Fitting an antibody to a hydrophobic sheet with a charged rim

How does an antibody cover a hydrophobic patch when charged side chains stand all around it? That was the problem posed by a T9SS type A sorting domain-containing protein from Bacteroides cellulosilyticus. Its strands presented leucines, isoleucines and tyrosines beside several lysines, so a binder had to exclude water from the first group without leaving the second short of partners. Nothing here was measured: the structures were computed, and every statement about binding was inferred from them.

The target sequence was: MYRSIDINKEGNIKIKYELKQNNDISLLLYDLEGRQLFAKSAVSQLSGHYHETIQIEKQSRGKYLLIIIVGDKKYVEKIVKF

The starting antibody Fv was: VH: QVQLQQSGAELVKPGASVKLSCKASGYTFTRFLIYWVKQRPGQGLEWIGEIYPGNGNTNFNEKFKSKATLTVDKSSSTAYMQLSSLTSEDSAVYYCTREFVQDYWGQGTLVTVSA VL: DIQMTQSPASLSVSVGETVTITCRASENVYDMLAWYQQKQGKSPQLLVYAADLLGDGVPSRFSGSGSGTQYSLKINSLQSEDFGSYYCQHSSMTPLTFGGGTKLEIK

Predicted complex (target, then binder):
Amino acid sequence: MYRSIDINKEGNIKIKYELKQNNDISLLLYDLEGRQLFAKSAVSQLSGHYHETIQIEKQSRGKYLLIIIVGDKKYVEKIVKF
Amino acid sequence: QVQLQQSGAELVKPGASVKLSCKASGYTFTRFLIYWVKQRPGQGLEWIGEIYPGNGNTNFNEKFKSKATLTVDKSSSTAYMQLSSLTSEDSAVYYCTREFVQDYWGQGTLVTVSA
Amino acid sequence: DIQMTQSPASLSVSVGETVTITCRASENVYDMLAWYQQKQGKSPQLLVYAADLLGDGVPSRFSGSGSGTQYSLKINSLQSEDFGSYYCQHSSMTPLTFGGGTKLEIK
């Protein structure tokens, strides 16, 4: 799956991705202590290009894990907040 | 304390099905993926597939896609794996595991497929 | 699928020695790499996650390192309770896969 994940100057996660066909999308964000900070669960989406923002400006500097579930695939991304 | 308690050993005949359970406690069941692992005697570990209890979504290793079915019961904080059309190749210990950040493992369930 | 090649397959060492076990991924796993210890008859137990973070209660003689496609588990000053099997696992994307394992025996 094409995707691009970045963290902006405000400390928010920007996620860009393309769906080549209609699919269900889940986005889950965790800190390394296991606290779930964000959940978007099984949202049906048409094919196309998407931009998502997860607000973490109030969270500590450090590492986070983003889980992206697209249909029958899961991707895990490590995110560093400076 | 995070704990995964698995159901007891199973002795089953070829061609039958078996349903294994994994009861979670010590954390919010719907917030963490649970995955299942197979280990045949004297062999390594194979990832079977996973389920997100928050919405019931599953992902499978292609090798196990027609063999295993994963479900959850949110009210009892229990995950299930059903294995179908059993053969001697399915004789193994099966583990459930809570994913992220630190994986926690159940104690394992021995399945023996015997004529 | 990402294949994990773990080496060595077995190792015989004395108490007090330093051991390094390696794991090579067929493609980048982006530090989503864990190490497990398994004693005979027991479930695997987490040692290291996210390449270099120790699990709760894991002795500091264990350490993980690496990036990209190459990762290592190091055991300093080996203790008698450290023998058993060791597995790496990536979790970068589905399917998750394990290394073939390293059997660590006391010489």

HC and LC mark the antibody's heavy and light chains, each numbered sequentially. In the starting model, HC F100 and HC V101 covered the patch around target L65, while HC E50, HC E99 and LC D31 paired with target lysines. Each round altered the best design so far, called the parent sequence, and only improvements were carried forward.

In round one, LC D52G sharply lowered predicted binding. The aspartate, in the second light-chain loop, had only grazed target K63, and the variant could not be placed reliably. Glycine removes a charge and loosens the backbone, but so faint a contact did not explain the loss.

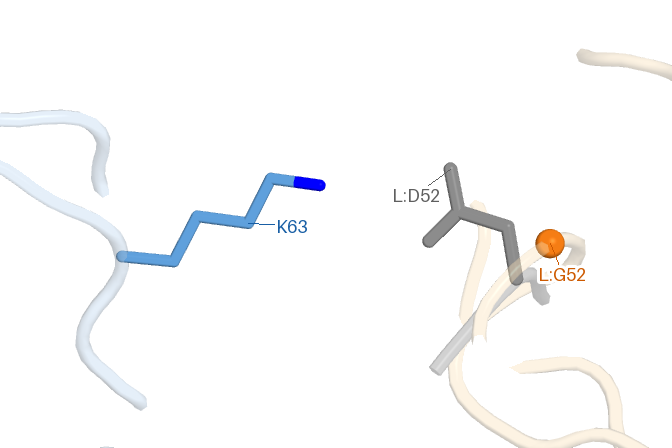
LC D52G near target K63, with the old side chain in gray, the new in orange and target residues in blue. In every panel, a dashed line is a polar contact in that particular model; a bond that most other predictions lack is treated as absent in the text.

With HC N59D/LC D52Y included, round two's design was predicted to bind far less well than the parent sequence. HC N59 had rested against target D72 and K73, hydrogen bonding to the latter's backbone. An aspartate might be repelled by target D72, but no dependable complex emerged, and losing LC D52 could have been enough.

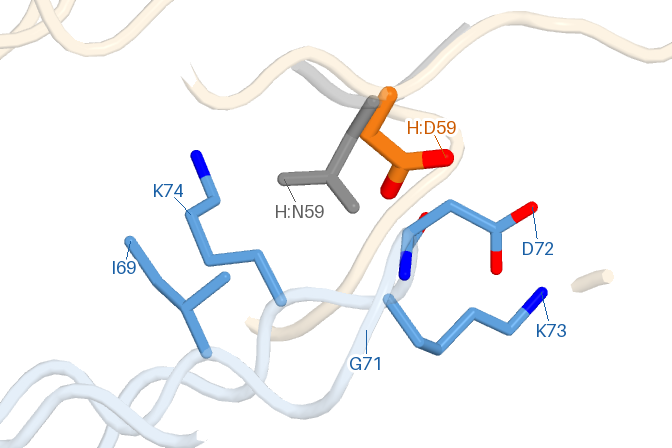
HC N59D beside target D72, K73 and K74.

Given HC N55R/V101S, the third variant was expected to fall short of the parent sequence. HC N55 had hydrogen bonded to target S26 and S41, and HC V101 had touched target L32 and L65. Serine is a poor partner for leucines, though with an uncertain structure and two changes, neither could be singled out.

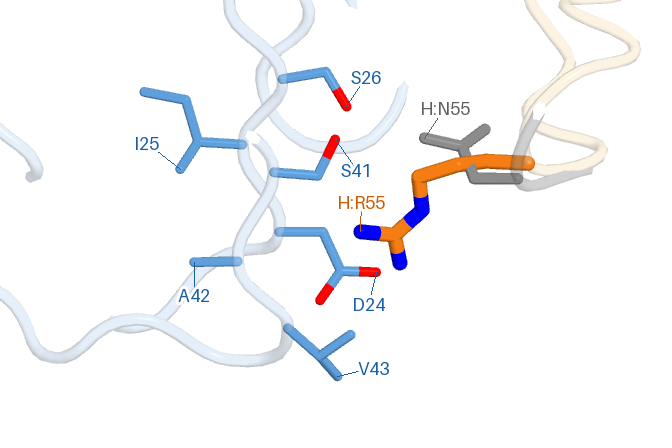
HC N55R near target S26, S41 and A42.

The verdict on HC N55W, in round four, was greatly improved predicted binding. At this position in the second heavy-chain loop, tryptophan gave up the asparagine's hydrogen bonds and spread over target S26, L28, A39, K40 and S41, while HC N57 picked up a hydrogen bond to target S26. A broad, rigid ring probably suited this stretch of sheet by burying more of it. This variant became the parent sequence.

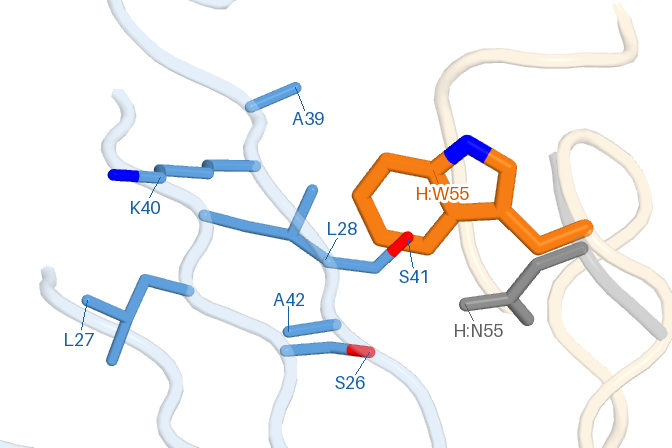
HC N55W with target S26, L28, A39, K40 and S41.

Round five's variant, HC D103P/LC Y30E, was modelled to associate more readily than the parent sequence. The tyrosine, in the first light-chain loop, had made no lasting contact, whereas glutamate formed a salt bridge with target R3 and lay against target Y75. HC position 103 stayed off the target, although proline may have stiffened the third heavy-chain loop. The antibody also shifted, bringing HC F100 onto target L28 and K74 and drawing HC Y52 away from target L28. The salt bridge was an appealing explanation, but the changes were not separated, and both were kept.

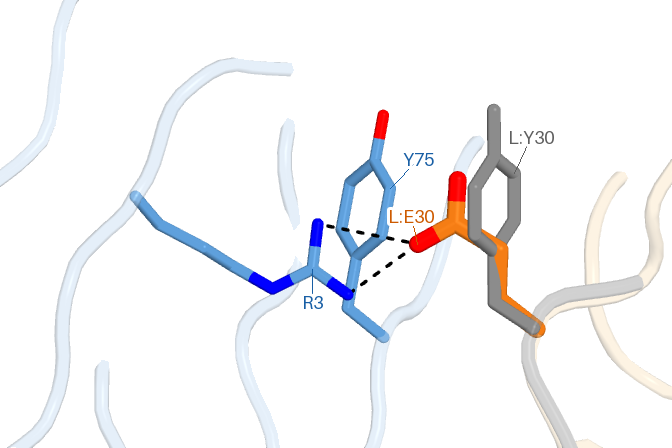
LC Y30E with target R3 and Y75, the old binder laid onto the new pose.

In round six, HC Q102I/LC A51Y lowered computed binding steeply. HC position 102 only brushed target L32 before and after. The new tyrosine pressed against target K78, and the salt bridge from LC D31 to that lysine disappeared. The ring may have crowded out a more useful charge pair.

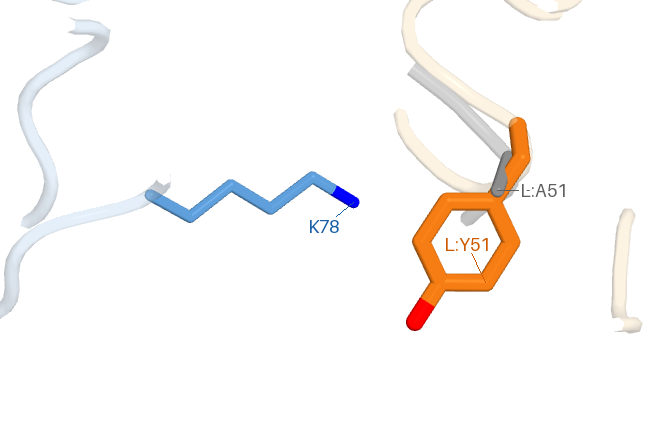
LC A51Y beside target K78.

With LC D52E/S91D in place, the seventh design was predicted to underperform the parent sequence by a wide margin. LC D52, by now paired with target K78, gave way to a longer glutamate that paired with target K63. LC D91 formed a salt bridge with target K74, which serine had scarcely reached. Meanwhile the antibody moved, and HC F100 lost target L28, Y30 and K74. The new charge pairs apparently did not repay the lost packing.

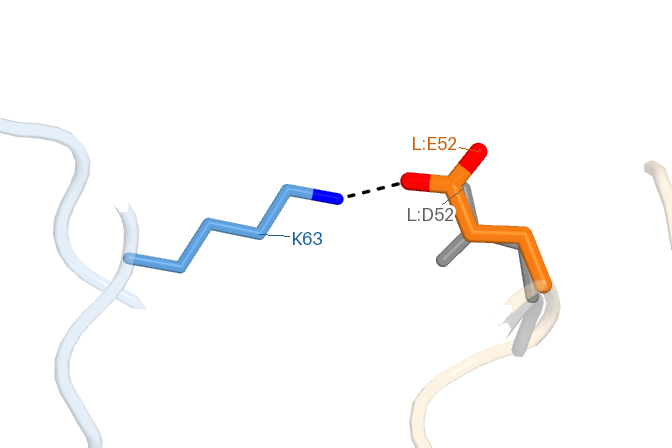
LC D52E with target K63, the old binder laid onto the new pose.

Given HC G54Y, round eight's variant was expected to bind less well than the parent sequence. Neither residue held a contact with the target, but neighbouring HC W55 lost target S26, and HC F100 lost target L28. Glycine may have allowed a loop shape that seated the tryptophan.

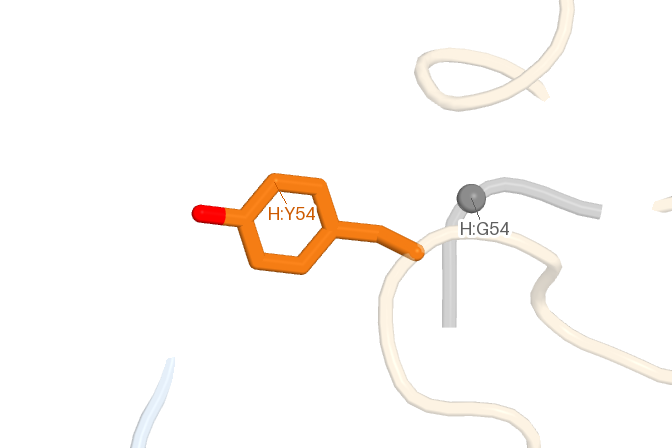
HC G54Y, with no target residue close enough to be drawn.

For HC R31S/Y52I, in round nine, the result was poorer predicted binding. Serine, in the first heavy-chain loop, kept the backbone hydrogen bond to target Y30 and added a hydrogen bond to target Q36. Isoleucine lost the tyrosine's light contacts with target L28, Y30 and Q36. Removing the ring may have cost more than the new bond supplied.

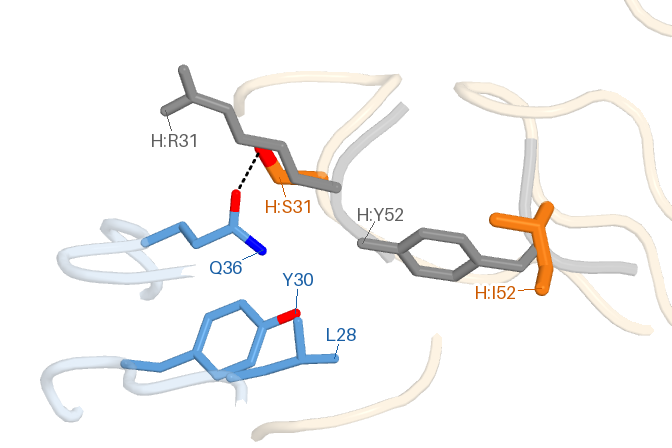
HC R31S/Y52I with target L28, Y30 and Q36.

The tenth variant, LC M93R, was modelled to associate about as readily as the parent sequence. In the third light-chain loop, arginine lay against target D72 and K73 just as methionine had, with no new salt bridge. Either long side chain seemed to serve, and the parent sequence stood.

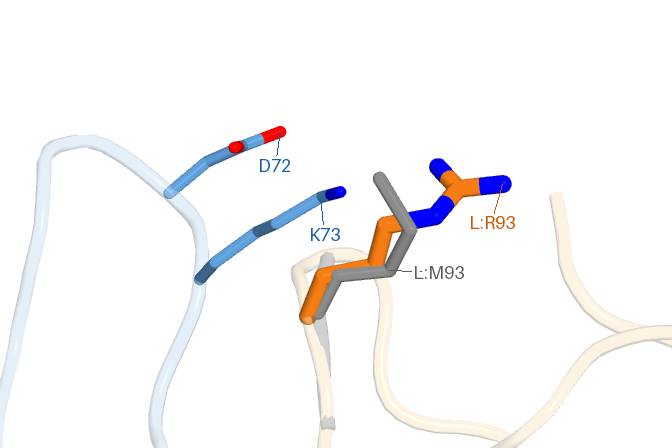
LC M93R beside target D72 and K73.

In round eleven, LC E30V/T94K greatly reduced predicted binding. Valine still touched target Y75 but could not pair with target R3. Lysine stayed against target D72, yet the threonine's backbone hydrogen bond to it was gone. Either loss could have mattered, as could making the antibody more positive opposite a lysine-rich strand.

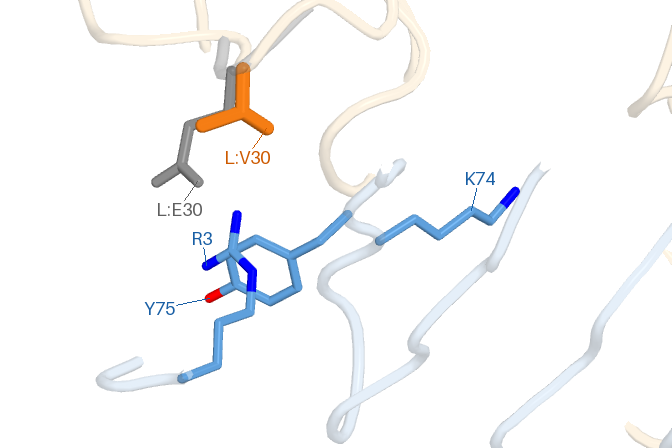
LC E30V with target R3, K74 and Y75.

With HC R31S/LC M93R included, the twelfth design was predicted to outbind the parent sequence. Serine retained the backbone bond to target Y30 and hydrogen bonded to target Q36, which the old arginine had merely leaned on. HC Y52 regained target L28, HC W55 gained target A39 and K40, and LC R93 touched target K73 but no longer D72. Since LC M93R alone had been neutral, the gain probably came from the serine or from the combination, which also cast suspicion on HC Y52I in round nine. Both changes entered the parent sequence.

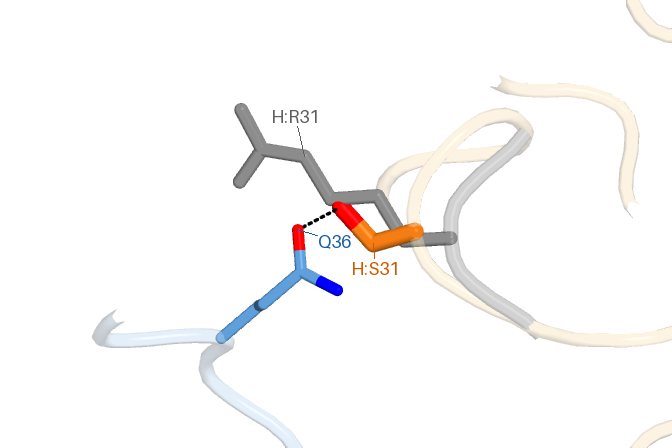
HC R31S beside target Q36.

Given HC L33F, round thirteen's variant was expected to fall short of this new parent sequence. Leucine had only skimmed target K74, while phenylalanine packed against target I69 and K74. The antibody shifted and gained salt bridges, but HC S31 lost contacts with target Q36 and HC F100 left target L28. The larger ring seemed to win its contacts at its neighbours' expense.

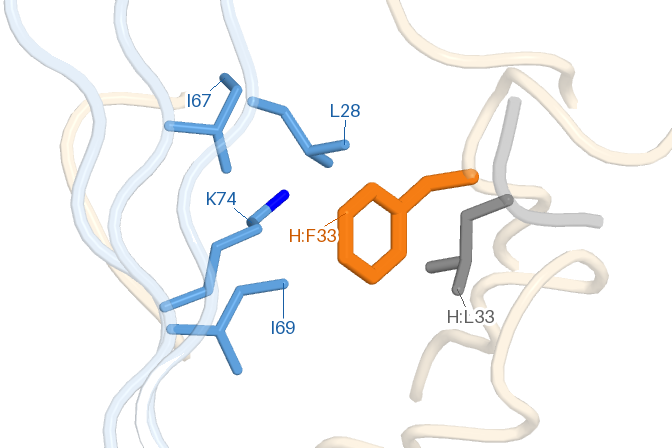
HC L33F among target L28, I67, I69 and K74.

The verdict on HC S31N, in round fourteen, was essentially unchanged predicted binding. Asparagine kept the backbone hydrogen bonds to target Y30 and Q36 but lost serine's additional bond to the latter, suggesting that this bond mattered little. The parent sequence retained serine.

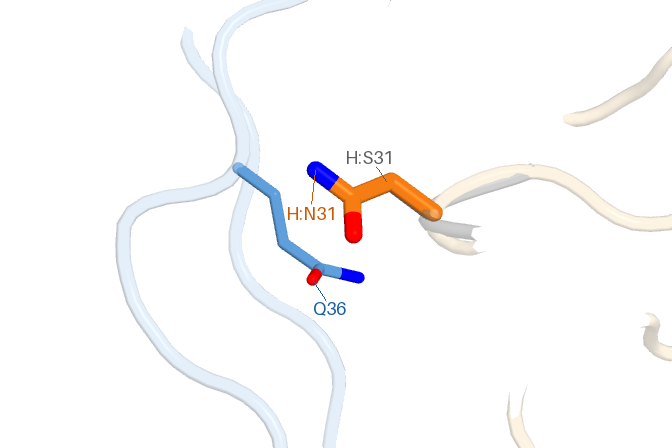
HC S31N beside target Q36.

The fifteenth variant, HC E50Y/LC D31F, was modelled to associate far less readily than the parent sequence. The two acids had paired with target K74 and K78, respectively. In their place, tyrosine found no lasting contact and phenylalanine only grazed target V76. HC E99 took up target K74, but this apparently could not compensate for trading salt bridges for largely idle rings.

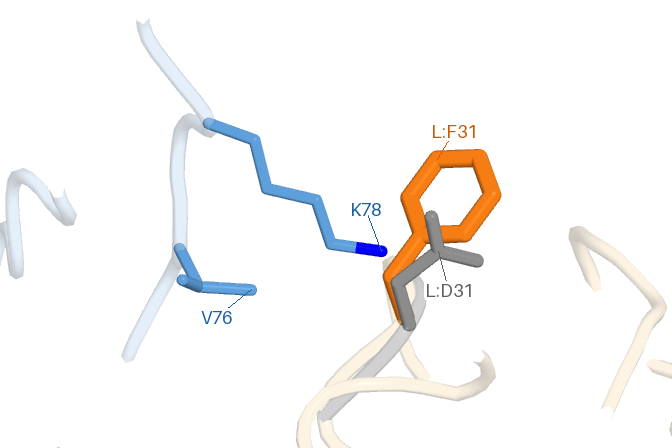
LC D31F with target V76 and K78.

In round sixteen, HC S31N/L33F lowered computed binding. Phenylalanine again reached target I69 and K74, the antibody again shifted, and HC F100 exchanged target L28, Y30 and I69 for L65. HC position 31 also lost its hydrogen bonds to target Q36. The two single changes tried earlier pointed to phenylalanine as the likely cause.

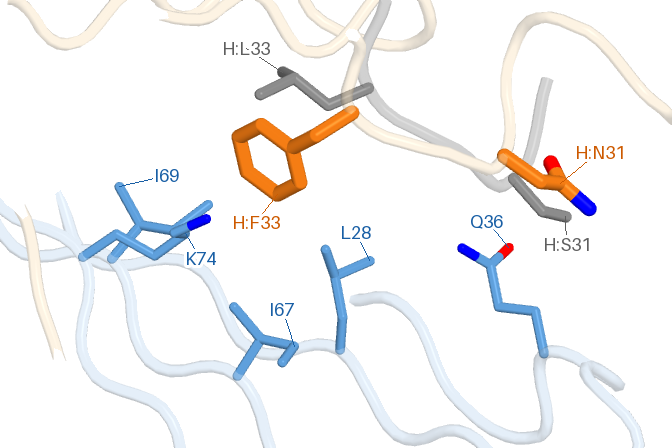
HC S31N/L33F with target L28, Q36, I67, I69 and K74.

The best design overall came from round twelve. It carried HC R31S/N55W/D103P and LC Y30E/M93R, had a confidently modelled interface, and was predicted to bind far better than the starting antibody.

Its sequence was: VH: QVQLQQSGAELVKPGASVKLSCKASGYTFTSFLIYWVKQRPGQGLEWIGEIYPGWGNTNFNEKFKSKATLTVDKSSSTAYMQLSSLTSEDSAVYYCTREFVQPYWGQGTLVTVSA VL: DIQMTQSPASLSVSVGETVTITCRASENVEDMLAWYQQKQGKSPQLLVYAADLLGDGVPSRFSGSGSGTQYSLKINSLQSEDFGSYYCQHSSRTPLTFGGGTKLEIK

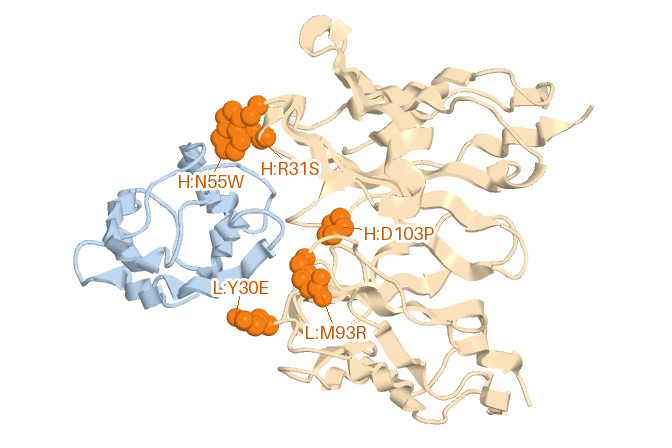
The final complex, with the target pale blue, the binder pale orange and side chains that differ from the start as orange spheres.

So what did this target want? On the sheet, the predictions favored large hydrophobic side chains in particular places: HC W55 across target S26, L28 and A39 to S41, and HC F100 over target L28, Y30, I67 and I69, supported by HC Y52 and HC V101. Around the rim they favored acids, with HC E50 facing target K74, LC D31 and LC D52 facing target K78, and LC E30 facing target R3. A small polar residue at HC position 31 suited target Q36, while LC S92 and LC T94 held the target's edge through backbone hydrogen bonds.

The predictions argued against removing those acids and against adding bulk at HC L33, HC G54 or, less certainly, LC A51. An extra ring or salt bridge was generally a poor bargain when it displaced the packing and charge pairs already there.